An antibody Fv against a bacterial DUF1905 domain-containing protein

A loop methionine, with its long, flexible and nonpolar side chain, is the most distinctive residue of the site studied here on a bacterial DUF1905 domain-containing protein. The binder is an antibody Fv. Every structure and outcome below is computed, and none rests on a measurement.

Target sequence: MNNKTYEFIAEIKKVPDIDGAYIEFPYDIKQEFGKGRVKVSATFNGESYNGSLVNMGLKNEDGSICYIIGIRKDIRQKINKQVGEKIKVTIKERE

Starting design: VH: QVQLQQSGAELARPGASVKLSCKATGYDFINHKYQWVKQRPGQGMEWIGAIAPYFASIRYTQKFKGKATLTADKSSSTAFMQLRSLASEDSAVYYCARAMDPLSKKRYYYWGQGTTLTVSS VL: QAVVTQESALTTSPGETVTLTCRSSTGAVTDRNYINWVQEKPDHLFTGLIGGLSHKAPGVPARFSGSLIGDKAALTITGAQTEDEAIYFCALRYKGERVFGGGTKLTVL

Here is the predicted structure of the unmutated complex.
Amino acid sequence: MNNKTYEFIAEIKKVPDIDGAYIEFPYDIKQEFGKGRVKVSATFNGESYNGSLVNMGLKNEDGSICYIIGIRKDIRQKINKQVGEKIKVTIKERE
Amino acid sequence: QVQLQQSGAELARPGASVKLSCKATGYDFINHKYQWVKQRPGQGMEWIGAIAPYFASIRYTQKFKGKATLTADKSSSTAFMQLRSLASEDSAVYYCARAMDPLSKKRYYYWGQGTTLTVSS
Amino acid sequence: QAVVTQESALTTSPGETVTLTCRSSTGAVTDRNYINWVQEKPDHLFTGLIGGLSHKAPGVPARFSGSLIGDKAALTITGAQTEDEAIYFCALRYKGERVFGGGTKLTVL
Repeated sequence: MNNKTYEFIAEIKKVPDIDGAYIEFPYDIKQEFGKGRVKVSATFNGESYNGSLVNMGLKNEDGSICYIIGIRKDIRQKINKQVGEKIKVTIKERE
Repeated sequence: QVQLQQSGAELARPGASVKLSCKATGYDFINHKYQWVKQRPGQGMEWIGAIAPYFASIRYTQKFKGKATLTADKSSSTAFMQLRSLASEDSAVYYCARAMDPLSKKRYYYWGQGTTLTVSS
Repeated sequence: QAVVTQESALTTSPGETVTLTCRSSTGAVTDRNYINWVQEKPDHLFTGLIGGLSHKAPGVPARFSGSLIGDKAALTITGAQTEDEAIYFCALRYKGERVFGGGTKLTVL
């Protein structure tokens, strides 16, 4: 299990066709964790969320998989942020 | 290949409920969007709604709010649609279709084989 | 409320180019309507052909292409073949809901 904490700024993005939002994980999951789906403890502007980094079909400019984590509506409401705004994200692998 | 296996034909009485299933093969069931479509002879195709389990998101067209309930079970990789208060107009072939990954540029669907529902008194 | 309109029937011949259209009652069709083209063959055999504007599904023949023509979505079959005889549906998305057209019956003689 990786004990590293990742901290970055990210824009909240809209999932097309459904009532969902996500942020991009700006690191290579396989290089950082050695696997393609990672359970994580995240914070969004300090608000805690347990989720997973997942492949949803998004690609980086170089064609590599851009992994994402969803940000639920209740969390967006708690931090008073909406799609298009930038937030501070922390991510750490969890069991 | 992506494969969607729908449950077998259903025969029901007016006023009853039925639960139709759509079993997906492959990894990442939870990460996809599953839509449901109704087809009656001569009536064309009607979109009922969709479920995206990872985002806990469900959407129905207005006509099917209160009629249809969409659920998903990750342990069996199966999407479900329950239809309640069945009437003769609910007799149709029902399809599930898996959308391409929600953030992919490739936005086509894989279709199940359909489930025939007959509502008769 | 939104209505999606397709030609009810079209006839073509093997080797010819045929274009099916998909019109929205709310205005010009754009890529934000997430256009979807589906082929129905006998016994309810549904094949997704094109998703989004122009992305072909795996295994779909090169002769099929999707585009915008004027204010409509279009499915073009360049060099139609007899096995292309089918019903073709388009679907457009409006505010998170999808609406299907009535379908176009393509006959290839």

Numbering runs sequentially along each chain and follows no antibody scheme. Binder residues are marked VH or VL, and unmarked residues belong to the target. Each candidate is built on the baseline, the best design so far, and is compared with it.

At the start, VH CDR2 and CDR3 surround that methionine, Met56, and reach the nonpolar Val15, Ile18 and Ile68. VH Lys33 and VL Arg93 form salt bridges with Asp17.

When introduced together, VH Phe55Arg, VH Leu103Phe and VL Arg93Phe are predicted to impair binding severely. The original VH residues both pack against Val15, Met56 and Ile68, and VL Arg93 pairs with Asp17. The candidate has no reliable pose, so it cannot show whether added charge, added bulk or the missing salt bridge is responsible. The baseline stands.

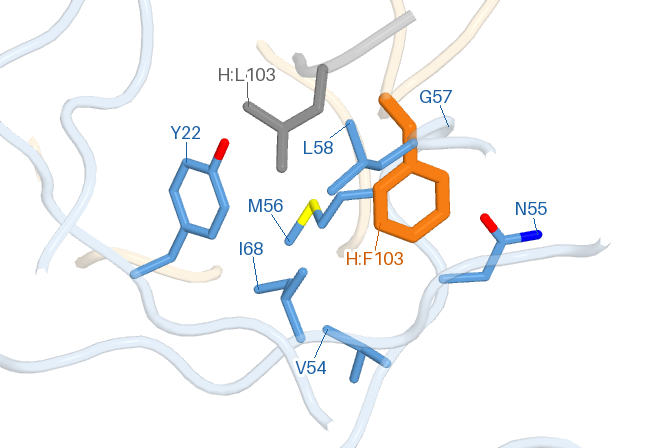
VH Leu103Phe is laid onto the earlier design's pose near Tyr22, Met56 and Leu58, with the old side chain gray, the new one orange and the target's residues blue. In every panel, a dashed line is a polar contact in that particular model; the text goes by what most predictions agree on, which may be fewer bonds.

In the calculations, VH Phe55Leu with VL Tyr34Lys and VL Gly96Asp appears to compromise binding heavily. No dependable pose emerges, and the swaps are dropped. The VL positions previously only graze Pro16 and Asp17, whereas VH Phe55 spans Val15, Ile18, Met56, Ile68 and Gly70, a surface that leucine may be too small to cover.

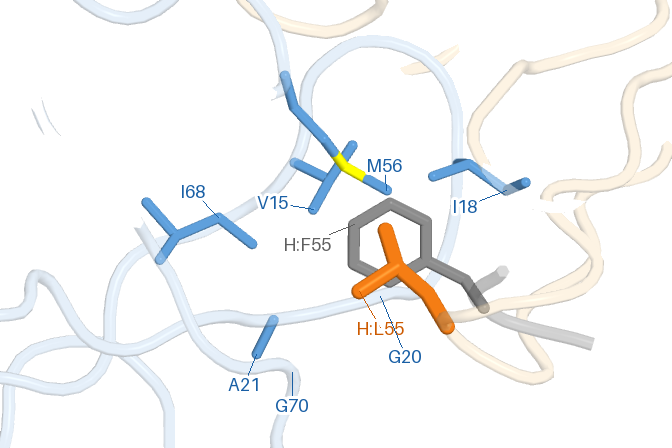
VH Phe55Leu is shown with Val15, Ile18, Met56 and Ile68.

Modelling of VL Tyr34Lys alone places it level with the baseline, which is retained. A faint contact with Pro16 gives way to an equally faint one with Asp17, without a salt bridge. The preceding loss therefore more likely involves the other two swaps.

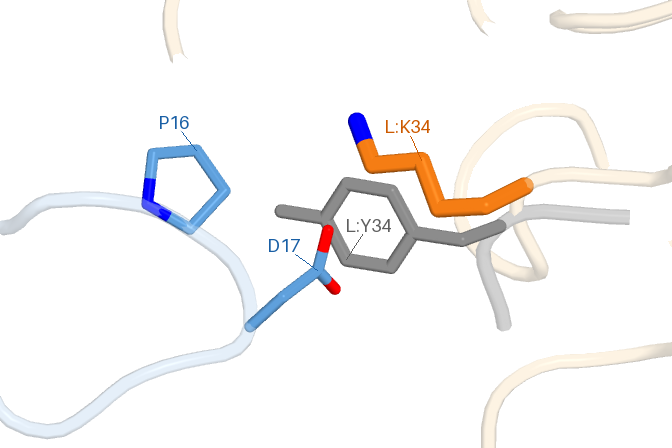
VL Tyr34Lys is shown with Pro16 and Asp17.

Introducing VH Phe55Ile, VH Asp101Trp and VL Gly96Tyr is expected to weaken binding greatly, and the set is discarded. It removes the ring lying over Val15 and Ile18, adds a large one where VH Asp101 meets Met56 and Gly57, and enlarges a VL position near Asp17. Without a credible pose, these effects cannot be separated.

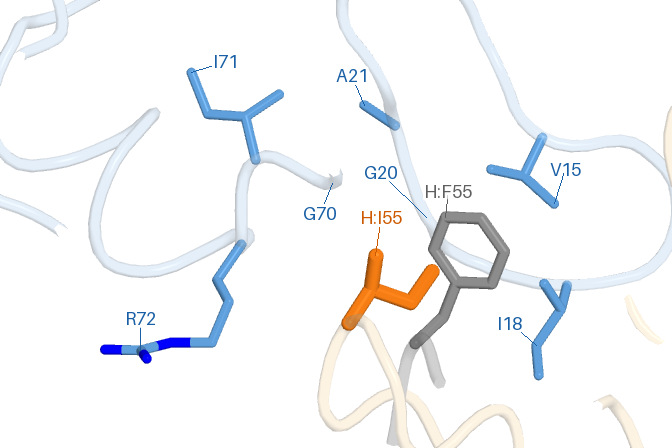
VH Phe55Ile is shown with Val15, Ile18, Gly20 and Gly70.

By prediction, VH Asn31Asp with VL Gly96Tyr and VL Glu97Val appears to boost binding, and the candidate becomes the baseline. At VH 31, a hydrogen bond to Arg37 becomes a salt bridge. VL Tyr96 hydrogen-bonds to Lys14 and packs against Ile18 and Asp19, which glycine does not reach. VL 97 has no stable contact before or after, while VH Arg59 gains a salt bridge to Asp19. Charge pairing and added surface are both plausible contributors.

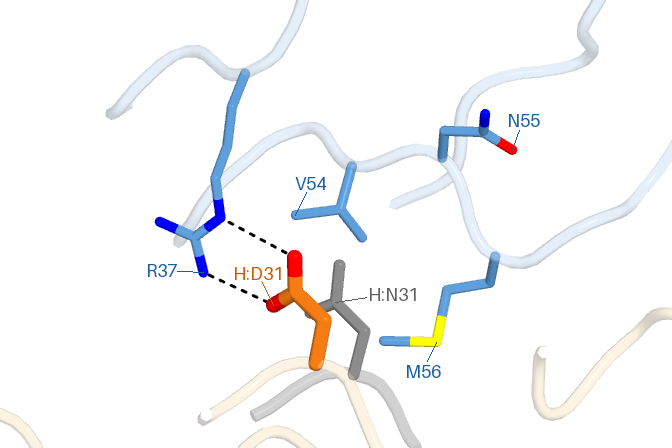
VH Asn31Asp is shown with Arg37, Val54 and Met56.

The computed comparison puts VH Tyr54Gln far below the baseline, and it is not kept. Tyrosine hydrogen-bonds to the backbone of Ser52 and Gly70 and packs against Val54, Met56, Ile68 and Gly70. Glutamine keeps the Ser52 bond, Val54 and Met56 but loses Ile68 and Gly70. This single swap suggests that the strands here need a broad ring.

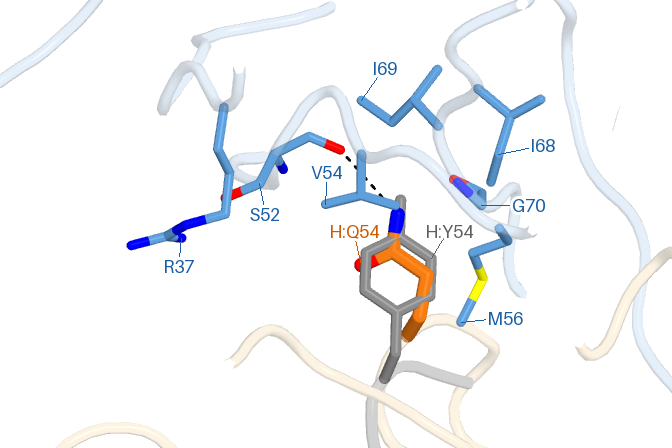
VH Tyr54Gln is shown with Ser52, Val54, Met56, Ile68 and Gly70.

When combined in this binder, VH Ser57His, VH Asp101Val and VL Tyr96Thr have no clear effect on predicted binding, so the baseline stays. Threonine gives up the tyrosine's contacts with Lys14, Ile18 and Asp19, and valine keeps Met56 but not Gly57. Histidine, however, packs against Ile18 and Asp19 and bonds to the Asp19 backbone, where serine only brushes past. Gains and losses on this loop may cancel.

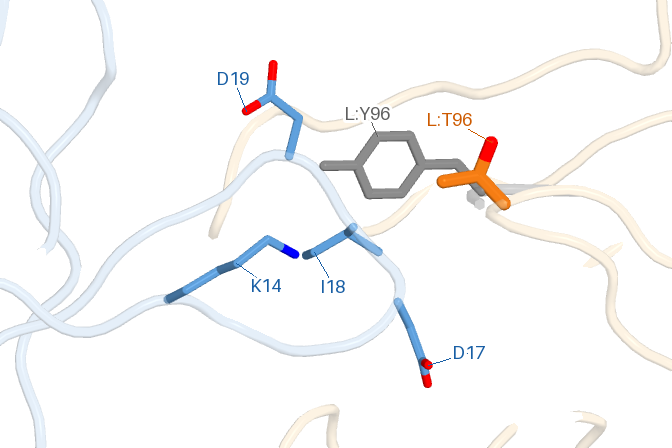
VL Tyr96Thr is shown with Lys14, Asp17, Ile18 and Asp19.

In the models, VL Tyr34Leu appears to strengthen binding, and it is carried forward. Tyrosine by now packs against Pro16 and Asp17, whereas leucine touches only Asp17, and VL Arg93 loses its salt bridge to that residue. The contacts do not explain the gain.

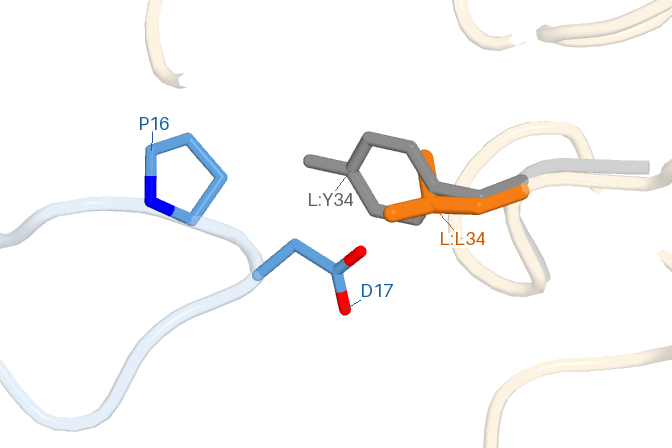
VL Tyr34Leu is shown with Pro16 and Asp17.

Evaluation of VH Asp31Phe with VH Phe55Glu places predicted binding far below the baseline. The pair yields no trustworthy pose and is set aside. One swap removes the charge that pairs with Arg37, and the other brings a charge to Val15, Ile18 and Met56. Either mismatch could be costly.

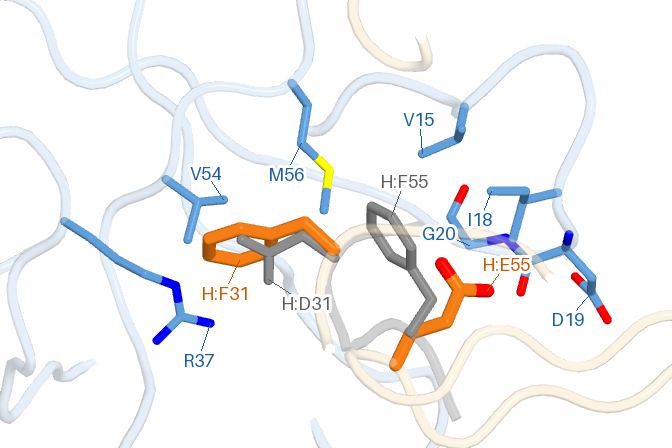
VH Phe55Glu and VH Asp31Phe are laid onto the earlier design's pose near Val15, Ile18, Arg37 and Met56.

Once introduced, VH Asp31Asn, VH Asp101Ile and VL Tyr96Gly are predicted to impair binding sharply, and the baseline holds. Isoleucine keeps the contacts with Met56 and Gly57, but the two reversions forfeit the Arg37 salt bridge and the hold on Lys14, Ile18 and Asp19. This supports the earlier adoption of VH Asp31 and VL Tyr96 without apportioning credit.

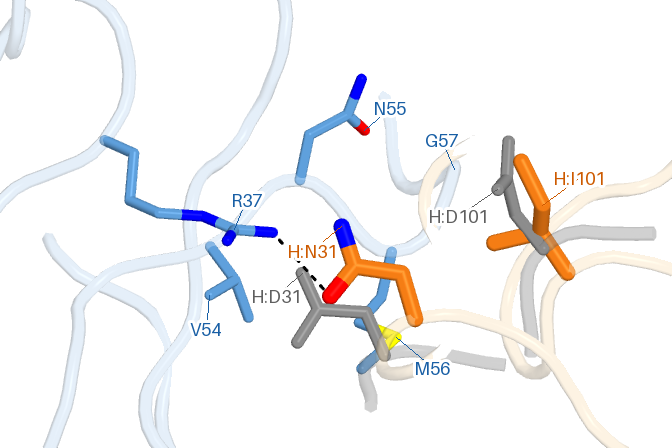
VH Asp31Asn and VH Asp101Ile are shown with Arg37, Met56 and Gly57.

As computed, VH Tyr54Leu with VH Tyr109Arg appears to compromise binding badly, and neither is kept. VH 109 only skims Asp17 in both forms. Leucine retains Met56 but loses Val54, Gly70 and both backbone hydrogen bonds, making it the likelier cause. Nonpolar character alone seems insufficient here.

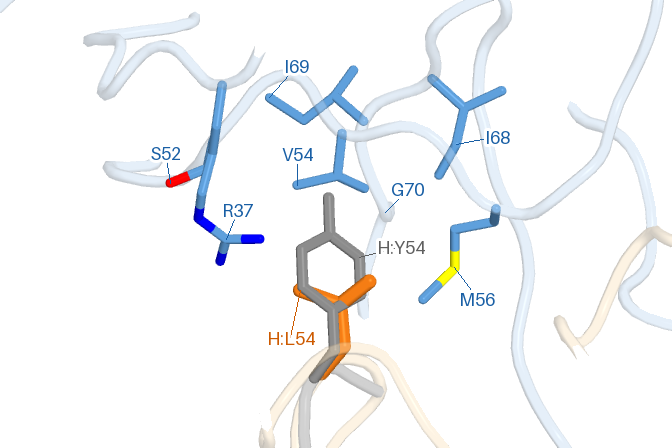
VH Tyr54Leu is shown with Ser52, Val54, Met56 and Gly70.

Modelling ranks VH Phe55Val with VH Leu103Ile far beneath the baseline, which remains in place. Valine meets Val15 and Gly20 but lets go of Ile18 and Met56. Isoleucine keeps Tyr22 and Met56 but loses Val15, Leu58, Ile68 and the backbone hydrogen bond to Met56. Both branch close to the backbone and may fill this nonpolar surface poorly.

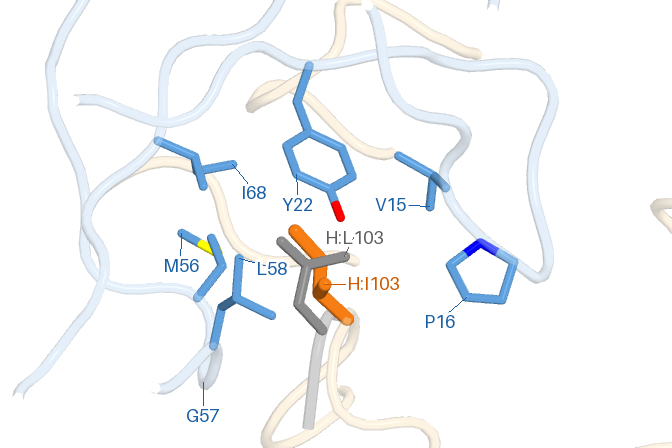
VH Leu103Ile is shown with Val15, Tyr22, Met56, Leu58 and Ile68.

When added to this binder, VH Asp28Tyr and VH Asp101Leu improve predicted binding, and both join the baseline. VH 28 trades a salt bridge with Arg37 for packing against it, while VH Asp31 still supplies a countercharge. Leucine adds Asn55 to the contacts with Met56 and Gly57, and VH Ser104 gains a backbone hydrogen bond to Met56. An uncharged side chain may suit this loop, although the valine, isoleucine and tryptophan candidates bring no gain and no candidate isolates VH 101.

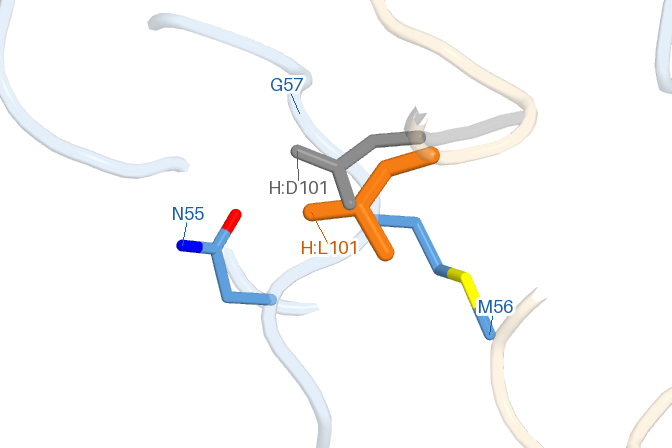
VH Asp101Leu is shown with Asn55, Met56 and Gly57.

According to the predictions, VH Tyr54Met with VH Ser104Asn and VL Tyr96Asp appears to weaken binding drastically, and the set is dropped. Methionine only grazes the surface that tyrosine covers, asparagine loses the backbone bond to Met56, and aspartate makes no lasting contact, perhaps repelled by Asp17 and Asp19. The VH Lys33 salt bridge also disappears, so the loss may have several sources.

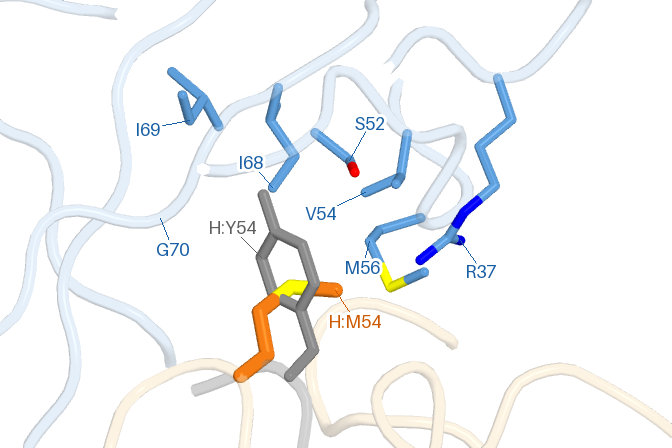
VH Tyr54Met is shown with Ser52, Val54, Met56, Ile68 and Gly70.

Computation places VH Pro53Gln with VL Arg93Lys on a par with the baseline, which is unchanged. VH 53 makes no persistent contact either way. Lysine keeps the positive charge and the packing against Asp17, and adds a hydrogen bond to the Pro16 backbone. Asp17 exchanges VH Arg107 for VL Arg98 as a partner, suggesting some freedom in how its charge is met.

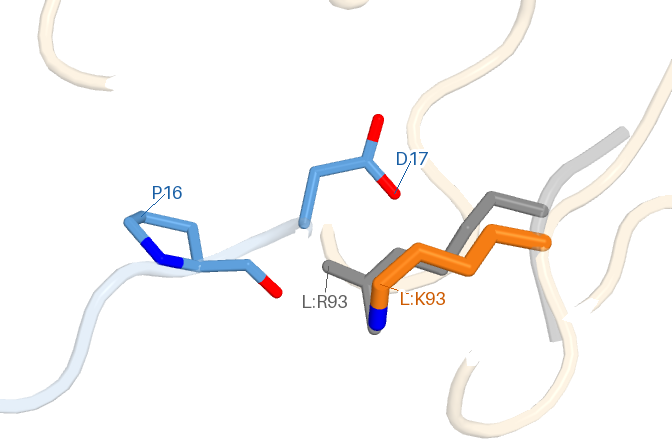
VL Arg93Lys is shown with Pro16 and Asp17.

Introduced alone, VH Tyr54Trp has no appreciable effect on predicted binding and is not adopted. Tryptophan loses both backbone hydrogen bonds but covers Val54, Met56 and Gly70 and adds Ile68. Set against glutamine, leucine and methionine, it suggests that a broad aromatic face matters more than the hydroxyl.

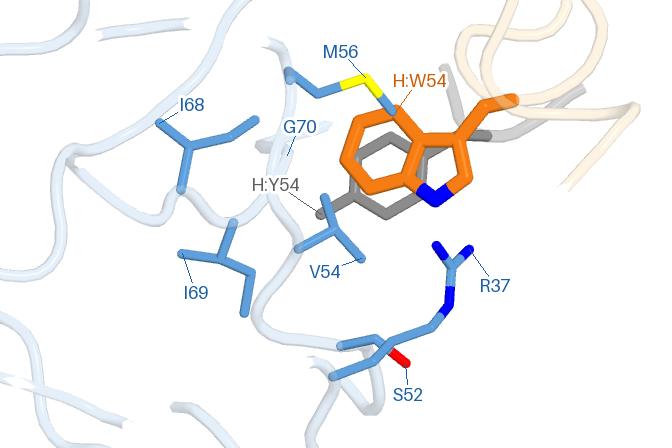
VH Tyr54Trp is shown with Ser52, Val54, Met56, Ile68 and Gly70.

The best design carries VH Asp28Tyr, Asn31Asp and Asp101Leu, together with VL Tyr34Leu, Gly96Tyr and Glu97Val. Its interface is confidently modelled, and it is predicted to bind far better than the starting design.

Final design: VH: QVQLQQSGAELARPGASVKLSCKATGYYFIDHKYQWVKQRPGQGMEWIGAIAPYFASIRYTQKFKGKATLTADKSSSTAFMQLRSLASEDSAVYYCARAMLPLSKKRYYYWGQGTTLTVSS VL: QAVVTQESALTTSPGETVTLTCRSSTGAVTDRNLINWVQEKPDHLFTGLIGGLSHKAPGVPARFSGSLIGDKAALTITGAQTEDEAIYFCALRYKYVRVFGGGTKLTVL

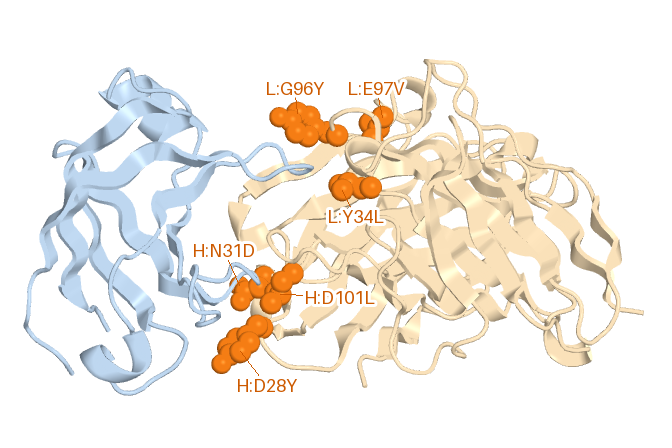
The final complex is shown with the target pale blue, the binder pale orange and the side chains that differ from the start as orange spheres.

For this target, the predictions favor a close nonpolar fit around Met56: an aromatic ring at VH 54, phenylalanine at VH 55, and leucine at VH 101 and VH 103, with VH 103 and VH 104 bonding to the Met56 backbone. At the edges they favor VH Asp31 and VH Tyr28 against Arg37, and positive partners such as VH Lys33 and VH Arg59 for Asp17 and Asp19. They also favor leucine at VL 34, and a side chain that covers Ile18 and Asp19, as VL Tyr96 does. They disfavor nonaromatic residues at VH 54 and, on the evidence of combined swaps only, replacing VH Phe55 or VH Leu103, removing the charge at VH 31, or placing an acid at VL 96.